The target is a type III secretion protein from Pseudomonas.

Target sequence: MSREDDILQAFAMKLGLPGLKFDASRVCQLTVEGLKLALYDNRTRRSVTILCELADSSMSSGEVEDWQKFLFESQFQFLHKDTPVVGFNSASGEMVAMNHIADDELSLSRLCAKLNELIEWVLEGAHQFSMRSRAAFIGLTSPTYQPANSLRRGHHA

Starting minibinder sequence: ERRELERRKRELFKELRELRKEDIVIVIIVEEDEDGEEEEIEHSSAAFLLILLRIELEDVEDEEEVEEIEEKIEERLRVFREEMREER

Computed backbone of the complex, before any changes:
């Protein structure tokens, strides 16, 4: 039983989810409030990768394309920040946001911190994208409050 | 210092006590050995993030880190309480 297994077991106990463990492929999957999360124990690179799938089954294909573009734009605008890496899983057809935790930094506390950061990033991105879509939908909303970008006011920062 | 840190952590845990009243829907997908079995726990999204912070807080021994976590907890509690009100 590896250290990574011990940490995941401790996490599972804190959540009250005793079935939470790495499978044969060293992947642990869970869904939280519709967010599909996974933990991957990358033994080759000696790290744990946390992932969040970015698909929303309620989006049209056009909305998915706009969503993907928005996510890529956010990656470039925050080049100097510790933001999740966004990629595309061709097997599932879905975008994935991910963070990597080196084994020598891995602890239950660090896992929770990185999961919190990943989920917060995904939720904030979804919110910002939703605000853009609403503004475009009603056709009249001047973006008086924000340029609608995750730069947090990006035309100044 | 250490007593003050434990006091601050204790106060934060008191504030987080109400989390157990609100469940998150967490679905575990167990592959291969335990086919698709799902366990469901209901919490709001803010509640899950607060639970992650609670777990992180348990292991923190640095006063500066406690202050950082405290700020996140306060922000998340505000959102959590707002979500509770709207769901009612």
């Amino acid at each position: 039983m590896s250290r990574e297994d011990d940490i995941l077991q401790a996490f599972a106990m804190k959540l009250g989810l005793p079935g939470l463990k790495f499978d044969a492929s060293r992947v642990c999957q869970l869904t939280v409030e519709g967010l599909k999360l996974a933990l991957y124990d990358n033994r080759t690179r000696r790290s744990v990768t946390i992932l969040c799938e970015l698909a929303d089954s309620s989006m049209s294909s056009g909305e998915v394309e706009d969503w993907q573009k928005f996510l890529f734009e956010s990656q470039f605008q925050f080049l100097h920040k510790d933001t999740p890496v966004v990629g595309f899983n061709s097997a599932s057809g879905e975008m994935v946001a991910m963070n990597h935790i080196a084994d020598d930094e891995l602890s239950l506390s660090r896992l929770c911190a990185k999961l919190n950061e990943l989920i917060e990033w995904v939720l904030e991105g979804a919110h910002q994208f939703s605000m853009r879509s609403r503004a475009a939908f009603i056709g009249l909303t001047s973006p008086t409050y924000q340029p609608a970008n995750s730069l947090r006011r990006g035309h100044h920062a | 210092e250490r007593r003050e840190l434990e006091r601050r952590k204790r106060e934060l845990f008191k504030e987080l006590r109400e989390l157990r009243k609100e469940d998150i829907v967490i679905v575990i997908i167990v592959e291969e050995d335990e086919d698709g079995e799902e366990e469901e726990i209901e919490h709001s999204s803010a509640a899950f993030l607060l639970i992650l912070l609670r777990i992180e807080l348990e292991d923190v021994e640095d006063e500066e880190e406690v202050e950082e976590i405290e700020e996140k907890i306060e922000e998340r509690l505000r959102v959590f309480r707002e979500e509770m009100r709207e769901e009612r």

All structures and binding outcomes described here are computational estimates, and none has been measured.

## Trial 1: Positions 45, 52 and 55

The binder's second helix receives S to I at position 45, L to V at 52 and I to V at 55. S45 grazes target E33, while L52 and I55 together cover target F11, K14, L108, C112, L115 and N116. Predicted target engagement falls relative to the starting design, which remains the parent sequence, the best so far. The variant cannot be placed reliably, but the shorter valines may underfill this largely nonpolar surface.

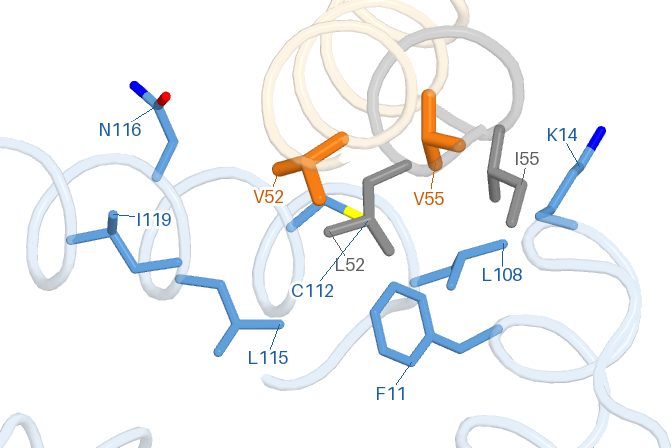
Replacements I to V at 55 and L to V at 52 (old side chains gray, new orange), with target F11, L108 and C112 among the blue residues. Dashes in these pictures mark polar contacts in a single prediction; the text counts only contacts that most of the models share.

## Trial 2: Positions 39, 48 and 53

The replacements are E to K at position 39, F to Y at 48 and L to V at 53. E39 has no steady partner, F48 lies against target L15, V32 and I119, and L53 meets target N116. Together they are expected to lower affinity sharply and are discarded. No dependable model emerges, though burying a tyrosine hydroxyl among hydrocarbon side chains is one plausible cost.

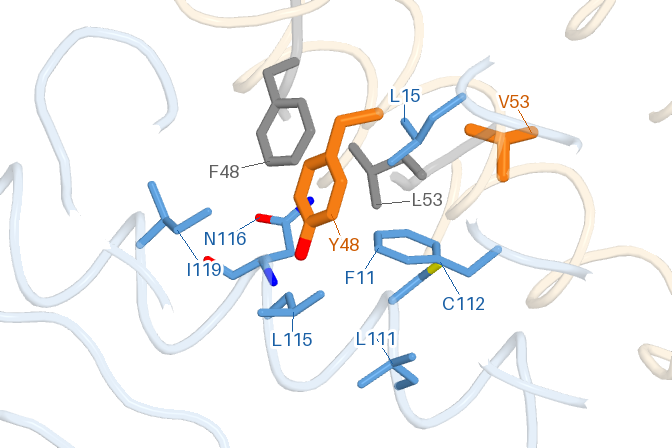
F to Y at 48 and L to V at 53, overlaid on the parent pose near target L15, N116 and I119.

## Trial 3: Positions 20, 29 and 56

This trial combines R to V at position 20, I to Q at 29 and E to D at 56. R20 and I29 only brush target K14 and Q29, respectively, and E56 rests on target A113. The variant is predicted to bind worse, so the parent sequence stays. Its geometry is uncertain, and the contacts single out no cause.

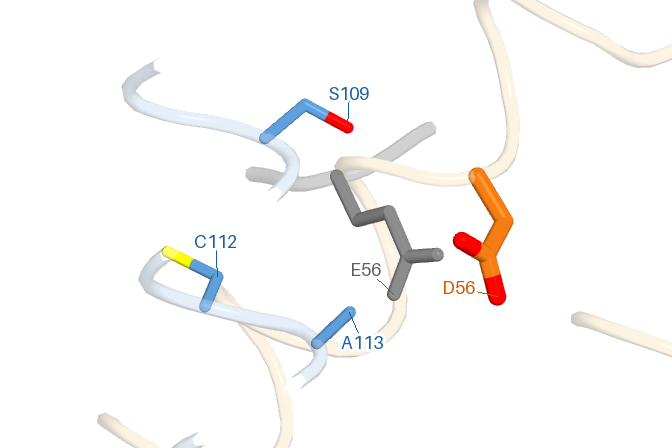
E to D at 56, overlaid on the parent pose beside target S109, C112 and A113.

## Trial 4: Positions 20, 39 and 53

Here R to Y at position 20 joins E to K at 39 and L to I at 53. Of the old residues, only L53 makes appreciable contact, with target N116. The binder's predicted hold loosens, and the set is dropped. Isoleucine may suit the helix less well than leucine, although there is no trustworthy structure to support this.

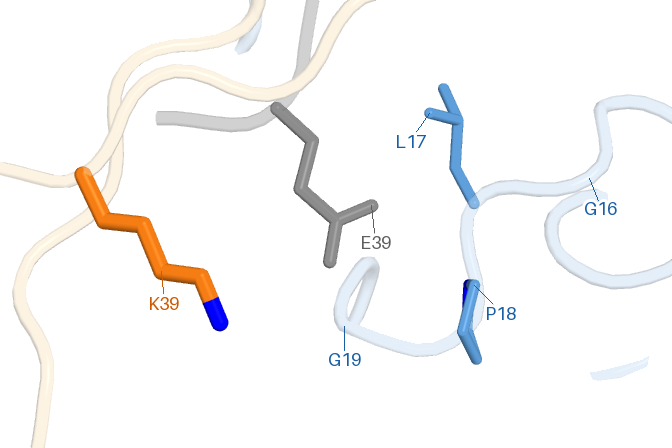
E to K at 39, overlaid on the parent pose near target G16, L17, P18 and G19.

## Trial 5: Position 43

The sole replacement is H to L at position 43, in a binder loop that skims target E33. The modelled complex seems about as tightly bound, and the parent sequence is retained. The binder shifts, and L43 forms a backbone hydrogen bond with target E33, while binder I26 and I28 leave target L17 and L20, respectively. Gain and loss may cancel.

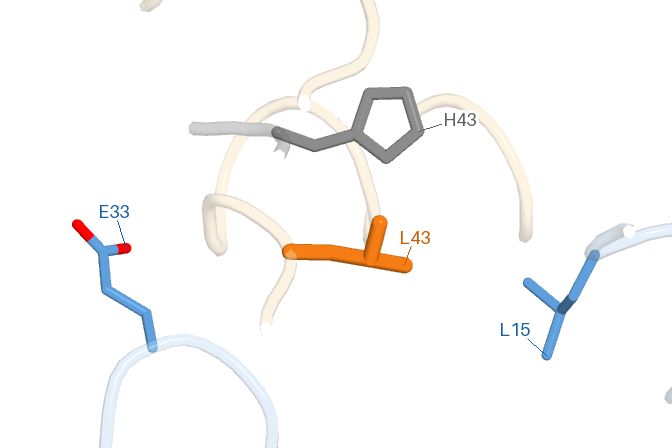
H to L at 43, with target L15 and E33.

## Trial 6: Position 41

In the binder's second strand, I to R at position 41 replaces a side chain lying against target L17. For predicted binding this is likely a wash, and it is not kept. Arginine finds no lasting partner, but binder I28 gains contact with target G19, which may compensate.

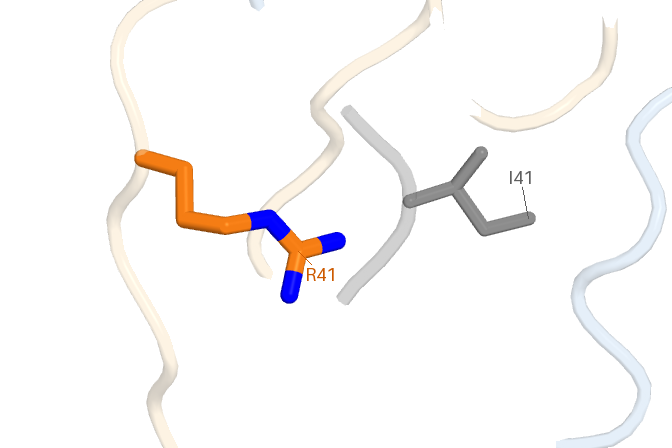
I to R at 41, with the old binder overlaid on the new pose and no target residue near enough to draw.

## Trial 7: Positions 25, 52 and 56

The replacements are V to P at position 25, L to F at 52 and E to K at 56. The loop backbone at V25 hydrogen-bonds to target E33, L52 sits among target F11, C112, L115 and N116, and E56 touches target A113. Computed engagement is reduced, and the parent sequence stands. The binding arrangement is unresolved, but proline lacks a backbone hydrogen-bond donor and phenylalanine may crowd the leucine site, so either could contribute.

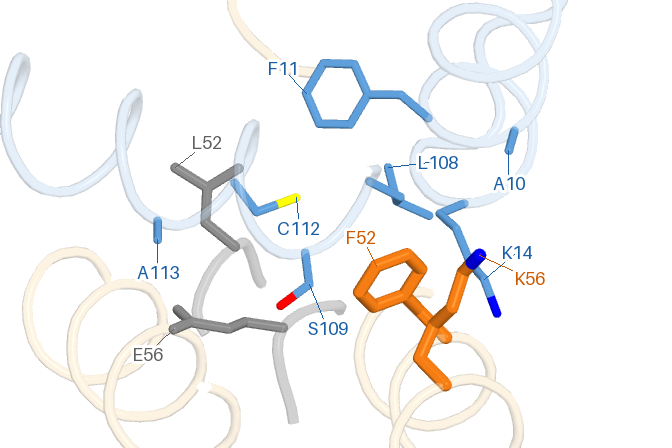
L to F at 52 and E to K at 56, overlaid on the parent pose near target F11, C112 and A113.

## Trial 8: Position 56

E to M at position 56 alters the second-helix residue resting on target A113. This replacement is expected to raise affinity and enters the parent sequence. Methionine reaches both target C112 and A113, whose small, weakly polar or nonpolar side chains probably suit a thioether better than a carboxylate. The binder also shifts: its V27 meets target T31, its H43 makes a backbone hydrogen bond with target E33, and its K72 forms a salt bridge with target E120.

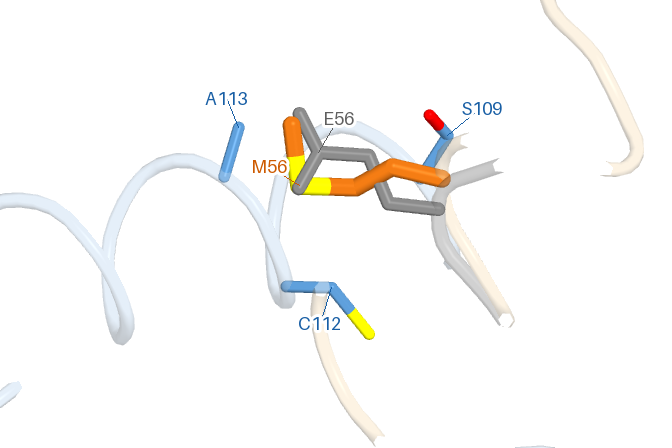
E to M at 56, with target S109, C112 and A113.

## Trial 9: Position 52

L to V at position 52, now alone, shortens the side chain touching target F11, C112, L115 and N116. The variant is predicted to bind worse and is set aside. Valine keeps target F11 and C112 but misses L115 and N116, suggesting that the site needs leucine's reach. As the binder moves, its D59 gains a hydrogen bond to target S109, but its H43, L49 and R76 lose interactions with target E33, N116 and E120, respectively.

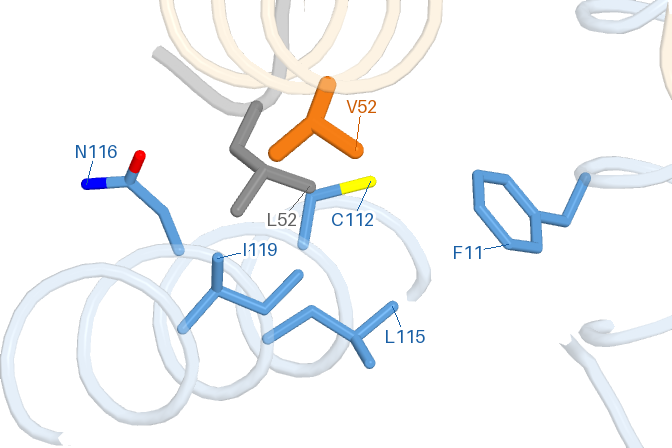
L to V at 52, with target F11, C112, L115 and N116.

## Trial 10: Positions 43, 52 and 72

H to L at position 43 and K to L at 72 accompany L to V at 52. H43 touches target V32 and bonds to the target backbone at E33, L52 occupies its site by target F11, and K72 pairs with target E120. The predicted hold is far looser, and nothing is carried forward. No reliable placement is found; removing a salt bridge may compound the cost of valine.

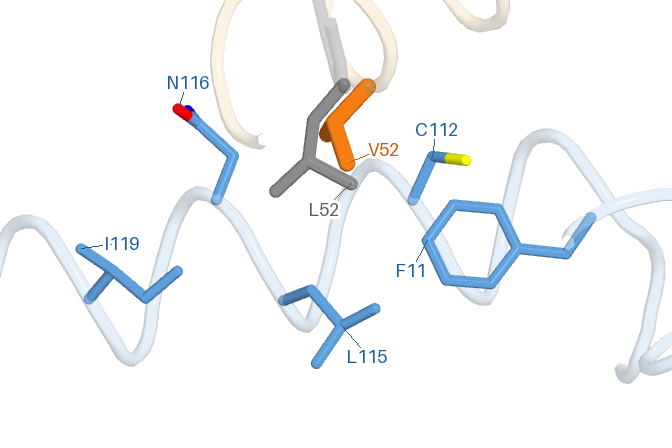
L to V at 52, shown among target F11, C112, L115, N116 and I119.

## Trial 11: Positions 21 and 48

This trial pairs K to H at position 21 with F to M at 48. K21, in the first helix, contacts target G16, while F48 spans target F11, L15, L30, V32 and I119. The modelled complex seems more loosely bound, leaving the parent sequence unchanged. H21 only grazes target K14 and L15, and M48 retains just target L15 and V32. A flexible chain probably fills this broad hydrophobic patch less well than a ring, though neither replacement is isolated.

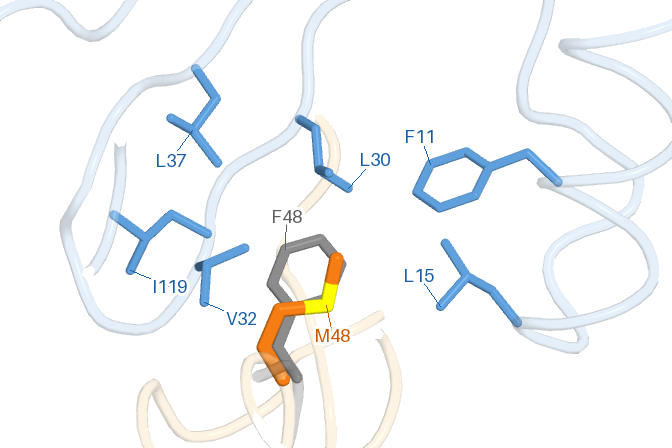
F to M at 48, with target F11, L15, L30, V32, L37 and I119.

## Trial 12: Positions 28 and 53

The replacements are I to Q at position 28 and L to H at 53. I28, in the first strand, leans on target loop residues L17, G19 and L20, while L53 now only brushes target N116. The pair is likely a large setback for predicted binding and is rejected. The structure is uncertain, but a polar amide may be a poor match for the loop's leucines.

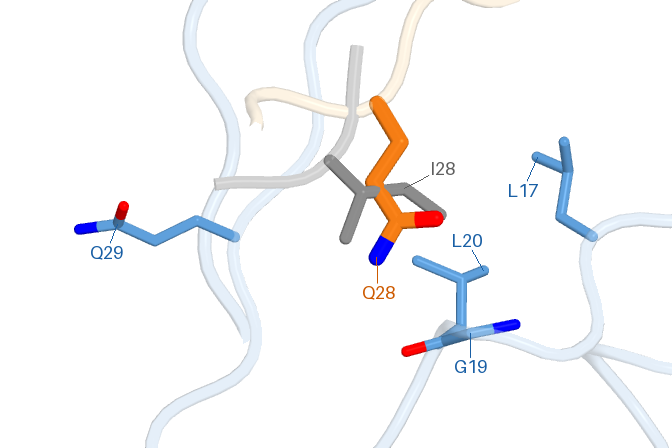
I to Q at 28, with target L17, G19, L20 and Q29.

## Trial 13: Positions 43, 45 and 66

H to L at position 43 comes with S to I at 45 and V to L at 66. The backbones of H43 and S45 hydrogen-bond to target E33, H43 also touches target V32, and V66, in the third helix, has no regular target contact. Predicted engagement improves, and all three replacements join the parent sequence.

Those hydrogen bonds persist, L66 stays off the interface, and I45 adds packing against target E33, L35 and L123. The binder shifts so that its I41 takes over from its V27 in backbone pairing with target T31. Nonpolar burial by I45 is a plausible reason for the gain, but the credit belongs to the set.

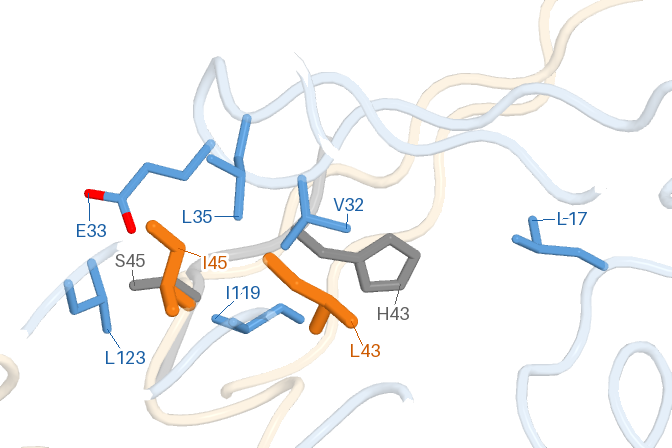
S to I at 45 and H to L at 43, with target V32, E33, L35 and L123.

## Trial 14: Positions 48, 52 and 72

The replacements are F to V at position 48, L to A at 52 and K to R at 72. F48 and L52 together cover a surface including target F11, L15, V32, L115 and I119, while K72 now merely skims target N116 and E120. The combination is expected to lower affinity greatly and is discarded. It yields no credible binding arrangement, probably because shrinking both central side chains hollows out the interface.

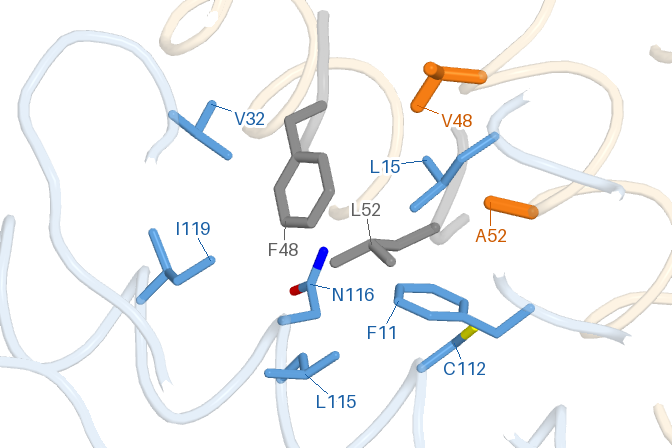
F to V at 48 and L to A at 52, overlaid on the parent pose near target F11, V32, L115 and I119.

## Trial 15: Positions 39 and 51

E to V at position 39, in the second strand, is paired with I to K at 51, in the second helix. E39 makes only glancing contact with target G19, L20 and Q29 to T31, as I51 does with target L15. The variant is predicted to bind better and becomes the parent sequence.

V39 sits against target L20 and forms backbone hydrogen bonds with target Q29 and T31. K51 lies along target L15 and hydrogen-bonds to its backbone, while binder V25 and I55 gain contact with target L17 and L15, respectively. Valine's preference for strands and lysine's long reach may both help.

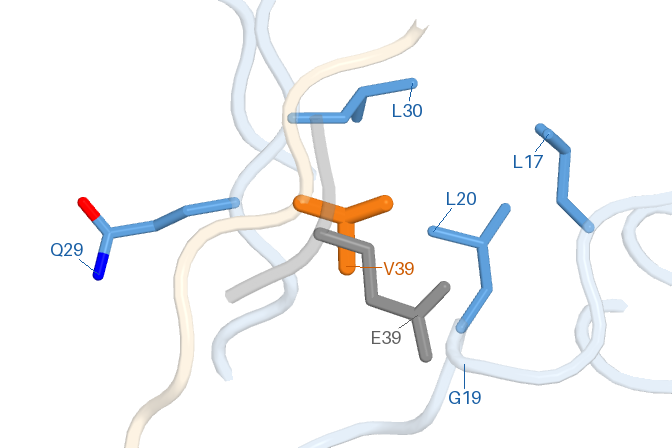
E to V at 39, with target L17, G19, L20, Q29 and L30.

## The resulting design

The best design overall has this sequence: ERRELERRKRELFKELRELRKEDIVIVIIVEEDEDGEEVEIELSIAAFLLKLLRIMLEDVEDEEELEEIEEKIEERLRVFREEMREER

It carries V39, L43, I45, K51, M56 and L66, has a confidently modelled interface, and is predicted to bind far better than the starting design.

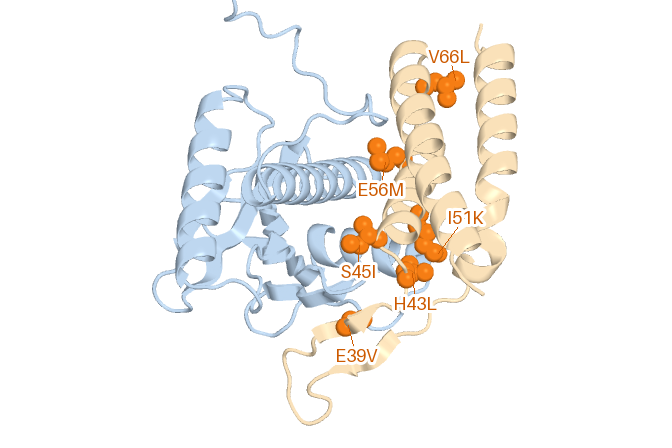
The whole final complex, with the target pale blue, the binder pale orange and side chains that differ from the start as orange spheres.

The predictions favor a binder helix with a broad nonpolar face: phenylalanine at 48 against target V32, L37 and I119, leucine at 52 reaching target L115, and methionine at 56 over target C112 and A113. Binder I45, L49, L53 and I55 extend that face. Alongside it, nonpolar strand residues at 39 and 41 pair with the target backbone at Q29 and T31, although position 41 tolerates arginine in the starting design. At the rim, binder K51 bonds to the backbone of target L15, and binder E58 and R76, never varied, form salt bridges with target K14 and E120.

The clearest thing to avoid is shortening binder L52. On the weaker evidence of combined replacements, the predictions also disfavor a smaller or hydroxyl-bearing side chain at 48, an aromatic ring at 52, replacement of L53, and a polar residue at 28.